# Side-chain swaps in a nanobody against a putative phage head-tail adaptor

The target is a putative phage head-tail adaptor from Lactobacillales.

Target sequence: MLKYKPSDFNKKAQFGTTKSGHNPKNGNPIKEFVPQIGLKYAPRTRTMSQQYTIAGTTLEDTILIVIRHNKAVNKKLIVMLPDKTYYDIASISPDDSNNVITYDIVTLKLNTSIK

Starting nanobody, numbered sequentially along the chain: QVQLVESGGGSVQAGGSLRLSCAASGNVDDLKALGWFRQAPGKEREGVAALRKLHGRTYYADSVKGRFTVSLDNAKNTVYLQMNSLKPEDTALYYCAATERPIGRFRLSPSDYDYWGQGTQVTVSA

The predicted pose of the binder on its target:
Amino acid sequence: MLKYKPSDFNKKAQFGTTKSGHNPKNGNPIKEFVPQIGLKYAPRTRTMSQQYTIAGTTLEDTILIVIRHNKAVNKKLIVMLPDKTYYDIASISPDDSNNVITYDIVTLKLNTSIK
Amino acid sequence: QVQLVESGGGSVQAGGSLRLSCAASGNVDDLKALGWFRQAPGKEREGVAALRKLHGRTYYADSVKGRFTVSLDNAKNTVYLQMNSLKPEDTALYYCAATERPIGRFRLSPSDYDYWGQGTQVTVSA
Repeated sequence: MLKYKPSDFNKKAQFGTTKSGHNPKNGNPIKEFVPQIGLKYAPRTRTMSQQYTIAGTTLEDTILIVIRHNKAVNKKLIVMLPDKTYYDIASISPDDSNNVITYDIVTLKLNTSIK
Repeated sequence: QVQLVESGGGSVQAGGSLRLSCAASGNVDDLKALGWFRQAPGKEREGVAALRKLHGRTYYADSVKGRFTVSLDNAKNTVYLQMNSLKPEDTALYYCAATERPIGRFRLSPSDYDYWGQGTQVTVSA
């Protein structure tokens, strides 16, 4: 039985970089998001046991998404989710159960420094 | 601006059920989370249940876990609280709350929420 169905990937994330800019209202330095690639993803919810394990660590407030493996995706990229919230990639973990389709679990940590 | 209007409160005997509704209107597209809080006389406002709109993640206070269910109807911009197996200690004024702020750590803290409804009374008799 396949772990994932195509219909599970019904949300789109933007992966990209940042560039330097300035807030036009106050002149303060800001980072602006520059999208590079849009990928469909499936949300992944941690179990209560998994959430308990990360409580009090730097991963406590991270969320998980699943994407099909894509060579363009690496930890240097920033991720924008559909609610226009930005995330750093904390880790990318393979969820590979065979050689045909490879999936990655991407751990996202909230980034509030991007406009 | 976001406006929140609660409904569905009332009186019920212990063991009974109620369903609260909270209709959100205005600039609702920027909301990140919606939740339910309650305040009993002489007590501080406490978090009951909340839902993060991104991916539908839910959180519950330990005192209501397994008995209450929060849900969201995106088409109606309405969040619900299904309250089952009600106890007299659930008696309180229940508030709907919402926030536009990104929440890195999901919490049931009143300080994380920017918009509040007027409240709806729930009374559970023994």

All structures and effects on binding are estimates from a prediction model, and none has been measured.

## 1. R52M/S109R

Put simply, R52M/S109R is predicted to make the binder stick less tightly than the starting design. In the starting design, Arg52 in CDR2 hydrogen-bonds to Tyr87 on a target strand, while Ser109 in CDR3 has no steady contact. Methionine cannot donate that bond, but the model finds no reliable placement for the mutant, so neither swap can be singled out. The starting design remains the reference, the best design so far.

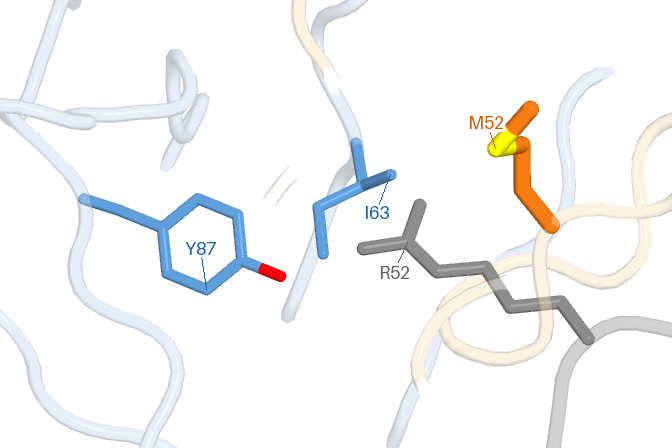
R52M near target Ile63 and Tyr87, with the old side chain gray, the new one orange and target residues blue. Throughout, dashed lines are the polar contacts of just the one model drawn; the text goes by what most predictions agree on, which may be fewer bonds.

## 2. R57I/I103L

In the R57I/I103L mutant, the binder's predicted hold on the target is stronger. Arg57 in CDR2 only grazes target Gln51 and Ile63, whereas Ile57 packs against Ile63. Position 103 in CDR3 brushes target Leu110 both before and after, and binder Lys32 gains packing on target Thr85. Pairing two hydrophobic isoleucines is a plausible source of the gain, although the swaps are not tested separately. Both enter the reference.

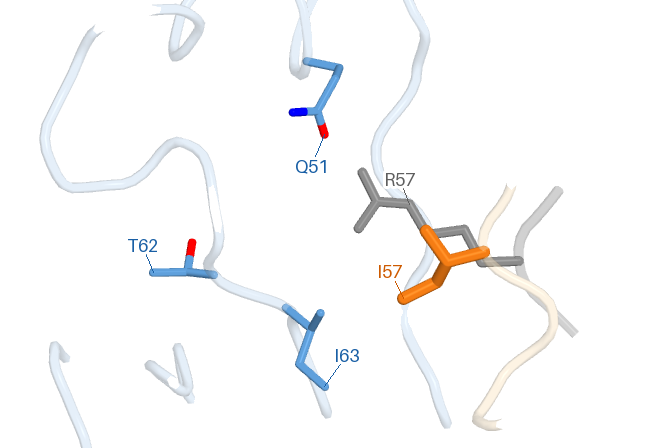
R57I with target Gln51, Thr62 and Ile63.

## 3. G104I

For G104I, the predicted outcome is essentially no change in affinity. Gly104 in CDR3 lies lightly against target Asp61 and Leu110, and isoleucine packs on both, as well as on Thr62 and Ile63. Binder Ile57 also reaches target Thr45, and binder Arg105 forms a salt bridge with target Asp61. However, binder Arg52 loses its hydrogen bond to target Tyr87, which may offset the added contacts. Gly104 is retained.

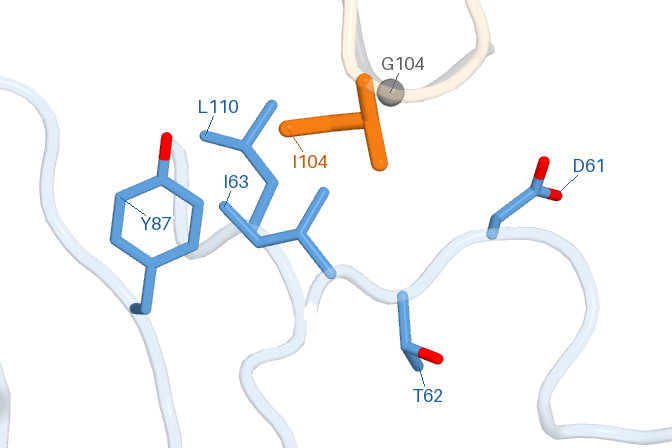
G104I with target Asp61, Thr62, Ile63, Tyr87 and Leu110, the old binder superimposed on the new pose.

## 4. R52H/H55W

The R52H/H55W mutant is expected to bind far more loosely than the reference. Besides replacing Arg52, it removes His55 in CDR2, which packs on target strand residues Lys11, Tyr41 and Pro43 and hydrogen-bonds to Tyr41. The mutant has no dependable pose. Tryptophan may be too large for this site, or histidine too short to stand in for Arg52. Both swaps are dropped.

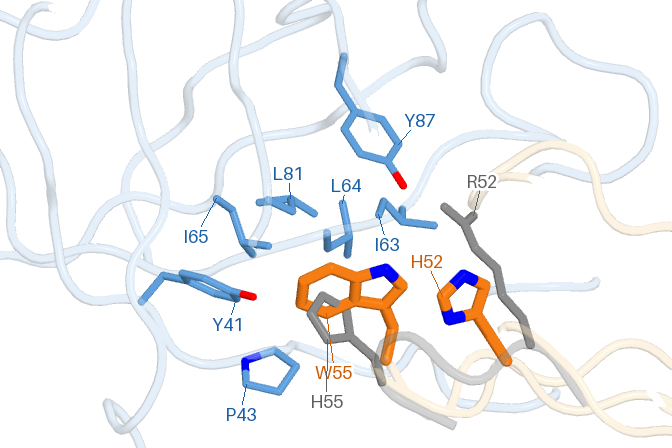
H55W and R52H among target residues including Tyr41, Pro43, Ile63 and Tyr87.

## 5. R52M/D112Q

R52M/D112Q is predicted to make the binder stick much more tightly. Met52 gives up arginine's hydrogen bond to target Tyr87 and packs on target Ile63, alongside binder Ile57. Position 112 in CDR3 has no steady contact as either residue. Elsewhere in the binder, Lys32 trades packing on target Thr85 for a hydrogen bond to it, Leu54 gains packing on target Pro82, and Arg107 bonds to the backbone of target Glu60.

A flexible nonpolar chain suits Ile63, but removing the charge at binder position 112 could also contribute. The double mutant becomes the reference.

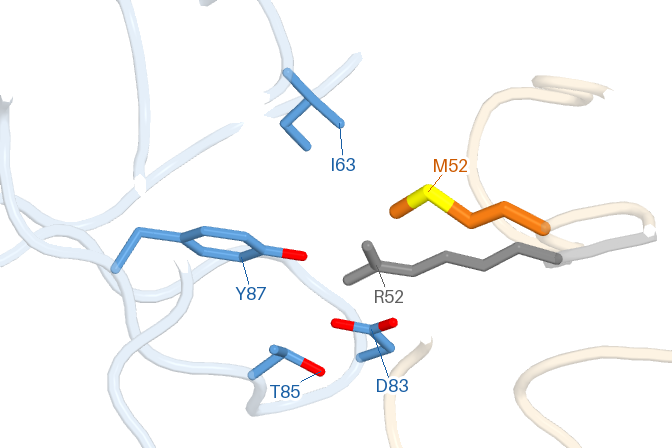
R52M with target Ile63, Asp83, Thr85 and Tyr87.

## 6. L54K

In the L54K mutant, the modelled hold is far weaker. Leu54 in CDR2 packs on target Lys11, Leu81, Pro82 and Asp83, and with lysine the complex can no longer be placed with confidence. Although Asp83 offers an opposite charge, the site probably needs a nonpolar side chain against Leu81 and Pro82, and Lys11 may repel a second lysine. Leu54 stays.

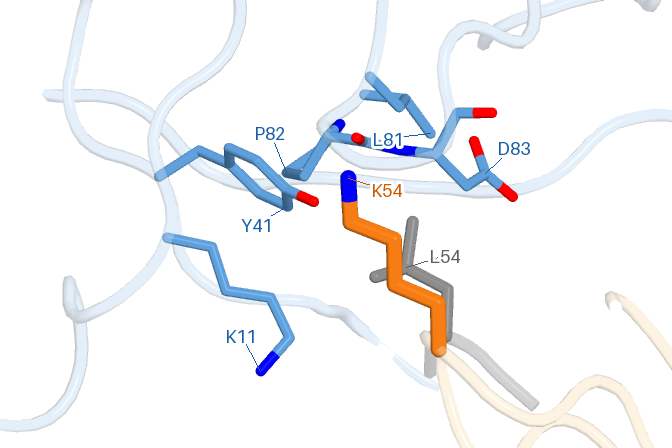
L54K with target Lys11, Tyr41, Leu81, Pro82 and Asp83, the mutant superimposed on the earlier design's pose.

## 7. L54Q/H55Y

For L54Q/H55Y, the prediction is a large loss of affinity. The swaps replace both the leucine against target Leu81 and Pro82 and the histidine bonded to target Tyr41, and no reliable pose results. A polar residue at 54 and a larger ring at 55 each echo an earlier loss, but their effects cannot be separated here. The reference is unchanged.

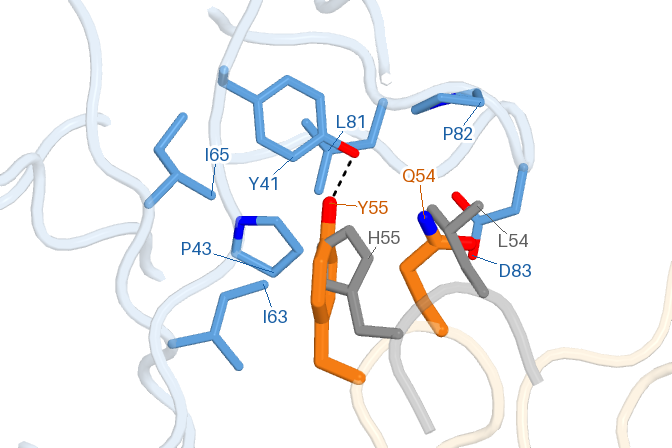
H55Y and L54Q among target residues including Tyr41, Pro43, Leu81, Pro82 and Asp83.

## 8. V28T

The V28T mutant is expected to be on par with the reference. Neither valine nor the similarly shaped threonine at this CDR1 position makes steady contact with the target, which is consistent with the lack of effect. Val28 is retained.

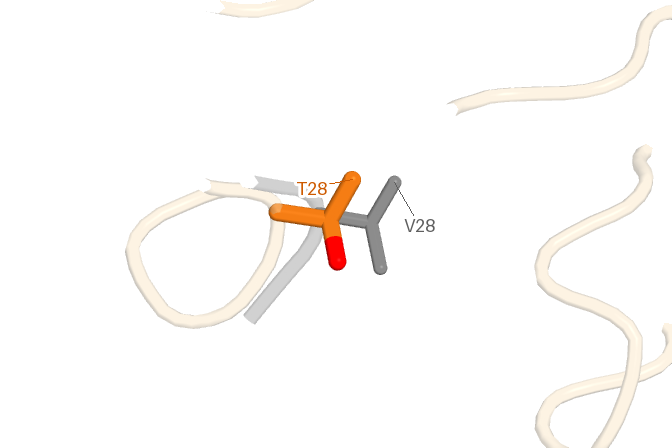
V28T, with no target residue close enough to be drawn.

## 9. S109R

Put simply, S109R is predicted to leave the binder sticking about as tightly as before. Binder position 109 has no steady target contact with either side chain, and the swap is not adopted. Both swaps of mutant 1 have now proved compatible with later designs, so that early loss may depend on their combination or on the surrounding sequence.

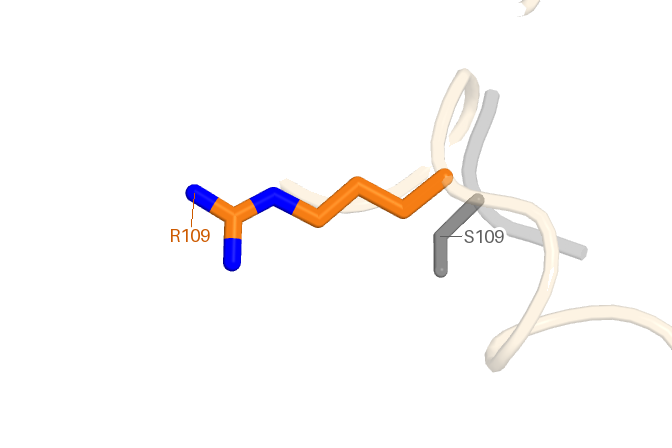
S109R, with no target residue near enough to appear.

## 10. G104Y

With G104Y, the binder's computed hold is much weaker. Tyrosine packs on target Asp61 and Leu110, which glycine barely reaches, but the binder loses both the Lys32 hydrogen bond to target Thr85 and the Met52 packing on target Ile63. Since isoleucine was tolerated in an earlier reference, the problem may be the bulky, rigid ring shifting the binder rather than the loss of glycine itself. Gly104 stays.

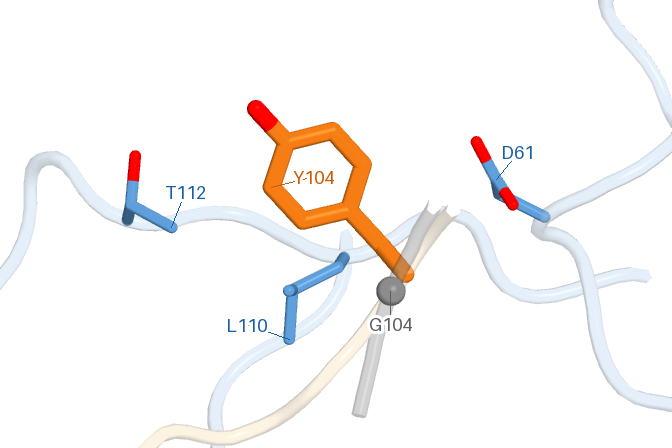
G104Y with target Asp61, Leu110 and Thr112.

## 11. M52I

For M52I, the predicted outcome is a loss of affinity. Met52 packs on target Ile63, whereas Ile52 makes no steady contact. In CDR3, Arg105 gains packing on target Glu60, and Pro102 loses it on target Thr85. Isoleucine is hydrophobic too, but its shorter, branched chain probably lacks the reach. Met52 is kept.

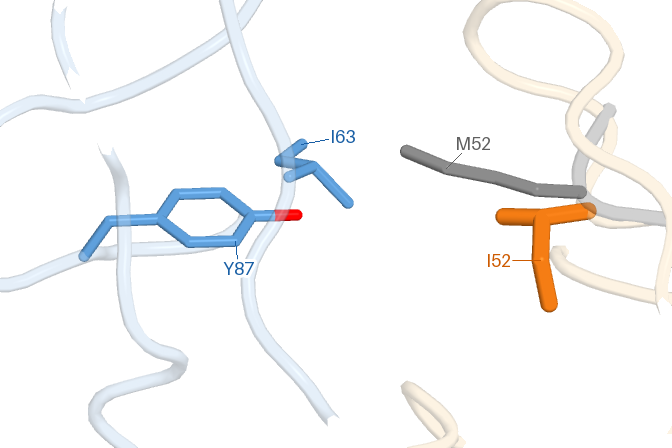
M52I with target Ile63 and Tyr87.

## 12. R107H

The R107H mutant is expected to bind more loosely than the reference. Arg107 in CDR3 forms both a salt bridge with Glu60, in a target loop, and a hydrogen bond to its backbone. Histidine, shorter and mostly uncharged, only skims that residue. The acidic loop appears to favor a long, positive side chain, and Arg107 remains.

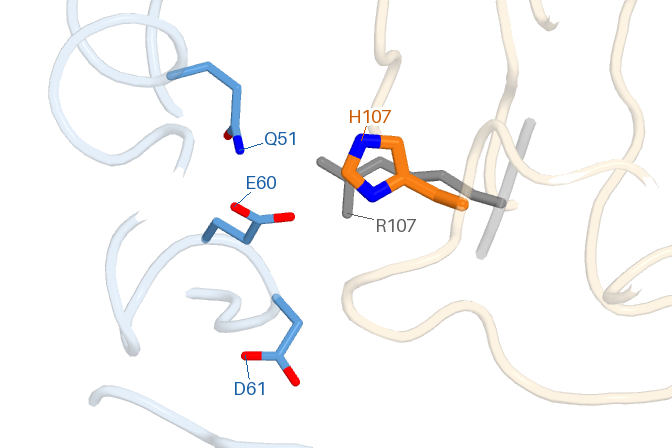
R107H with target Gln51, Glu60 and Asp61.

## 13. M52F

M52F is predicted to make the binder stick less tightly. Phenylalanine loses methionine's packing on target Ile63 and finds no steady replacement. Binder Arg105 gains packing on target Glu60, but binder Lys32 loses its bond to target Thr85. Together with M52I, this suggests that hydrophobicity alone is insufficient and that a long, flexible chain fits best. The swap is dropped.

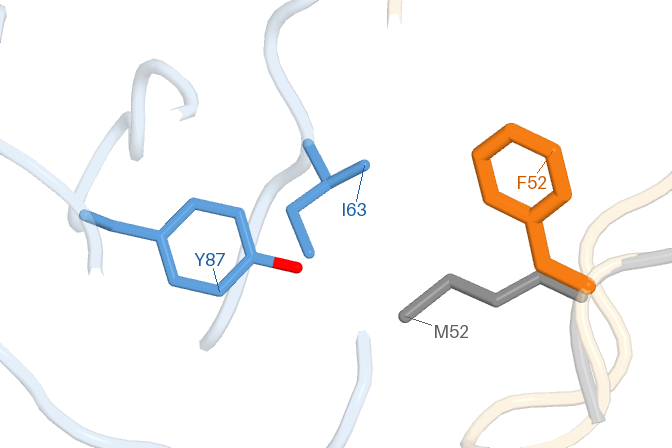
M52F with target Ile63 and Tyr87.

## 14. Y59N

In the Y59N mutant, the predicted hold is weaker. Tyr59 in CDR2 touches target Ile63 only lightly, and asparagine has no steady contact. Binder Arg105 gains packing and a backbone hydrogen bond with target Asp61, but the bonds from binder Lys32 to target Thr85 and from binder Arg107 to the target Glu60 backbone disappear. The ring may help position the binder more than its slight contact suggests. Tyr59 stays.

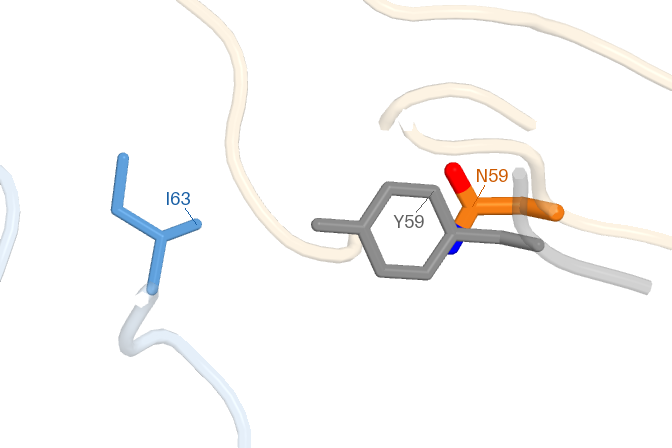
Y59N with target Ile63.

## 15. K32R/G104R

For K32R/G104R, the model predicts a large drop in affinity. Lys32 in CDR1 packs on target Asp83 and hydrogen-bonds to target Thr85, while Gly104 sits close to target Asp61 and Leu110. The mutant yields no trustworthy pose. Arginine keeps the charge at 32 but alters its geometry, and it adds considerable bulk at 104, so either swap could be responsible. Neither is adopted.

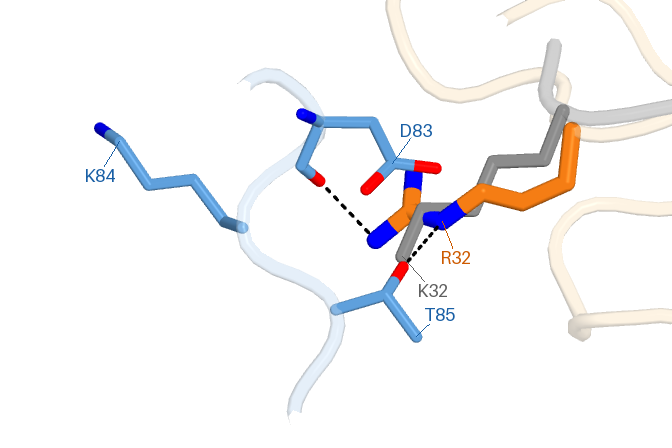
K32R with target Asp83, Lys84 and Thr85.

## 16. Y59S/L103S

The Y59S/L103S mutant is expected to be far looser than the reference. Ser59 loses tyrosine's light contact with target Ile63, while Ser103 grazes target Leu110, as leucine does, and also Tyr87. Binder Arg107 gains a salt bridge to target Asp61, but binder Met52 and Ile57 both stop packing on Ile63, and Lys32 loses its bond to target Thr85. The two large side chains may support the contacting loops, though their individual shares are unknown. Both swaps are discarded.

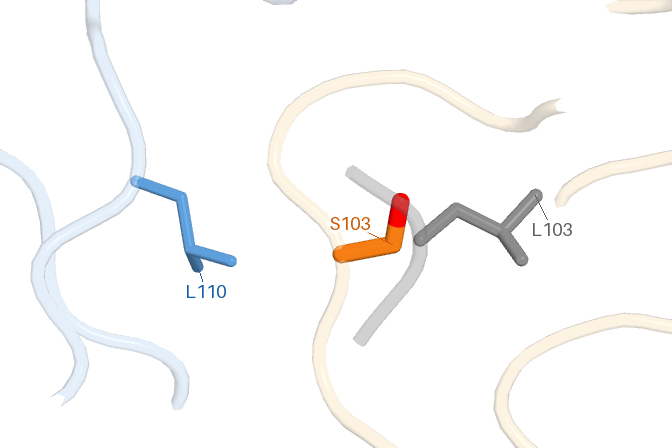
L103S with target Leu110.

## 17. A33W

Put simply, A33W is predicted to make the binder stick more tightly. Neither alanine nor tryptophan at this CDR1 position makes steady contact with the target, so the contacts do not explain the gain. The larger side chain might brace the binder's own loops next to Lys32. Trp33 enters the reference.

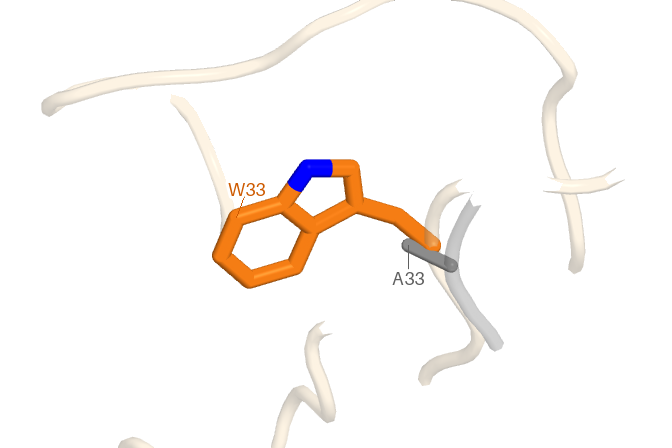
A33W, with no target residue close enough to be drawn.

## 18. P102V

In the P102V mutant, the modelled hold is far weaker. Pro102 in CDR3 packs on target Thr85, and valine keeps that contact while adding target Leu110. However, binder Lys32 loses its bond to Thr85, and binder Met52 leaves target Ile63. Proline restricts the backbone and may hold the loop in a shape compatible with those contacts. Pro102 is retained.

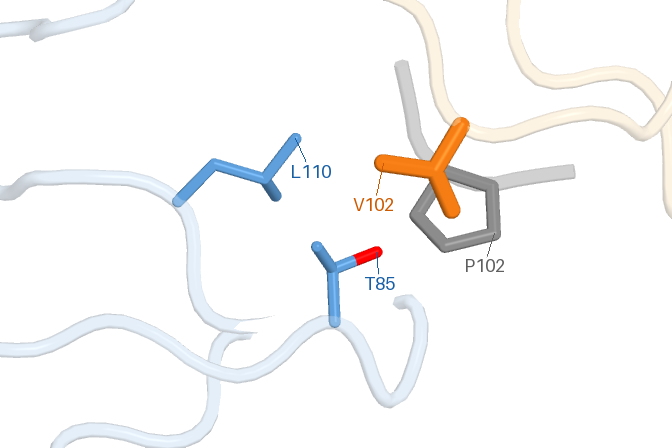
P102V with target Thr85 and Leu110.

## Final design

The best design is mutant 17, which carries A33W/R52M/R57I/I103L/D112Q. It has a confidently modelled interface and is predicted to bind far more tightly than the starting design.

Final sequence: QVQLVESGGGSVQAGGSLRLSCAASGNVDDLKWLGWFRQAPGKEREGVAALMKLHGITYYADSVKGRFTVSLDNAKNTVYLQMNSLKPEDTALYYCAATERPLGRFRLSPSQYDYWGQGTQVTVSA

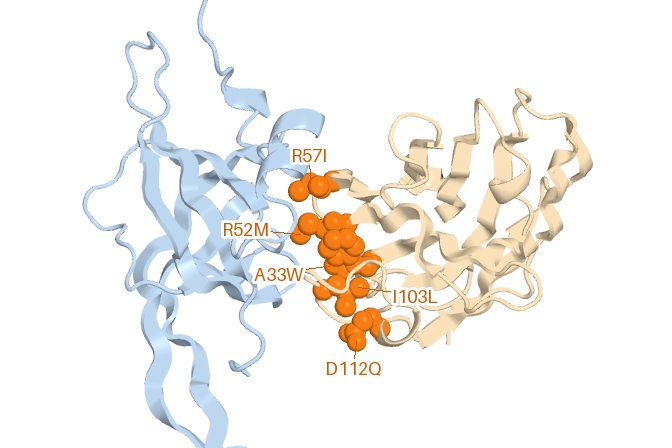
The whole final complex, with the target pale blue, the binder pale orange and the side chains that differ from the start as orange spheres.

## What the predictions favor for this target

The predictions favor nonpolar packing on target Ile63, supplied by a flexible methionine at binder position 52 and an isoleucine at 57. Elsewhere in CDR2, they favor leucine at 54 against target Leu81, Pro82 and Asp83, and the aromatic Tyr59, which finally packs on target Gln51. Binder His55 packs on target Lys11, Tyr41 and Pro43 and bonds to Tyr41, although it was never swapped alone.

Target Thr85 is served by a hydrogen bond from binder Lys32 and packing from binder Pro102. The target's acidic loop suits arginine, with binder Arg107 bonding to the Glu60 backbone and binder Arg105 packing on Asp61. Away from the contacts, tryptophan is favored at binder position 33.

In the binder, the predictions argue against branched or aromatic residues at 52, lysine at 54, small polar residues at 59, tyrosine at 104, and the replacement of Pro102 or Arg107. Larger rings at 55 are also suspect. Extra local contact is not worth losing the packing on target Ile63 or the hydrogen bond to target Thr85, since every mutant seen to give up either has weaker predicted binding.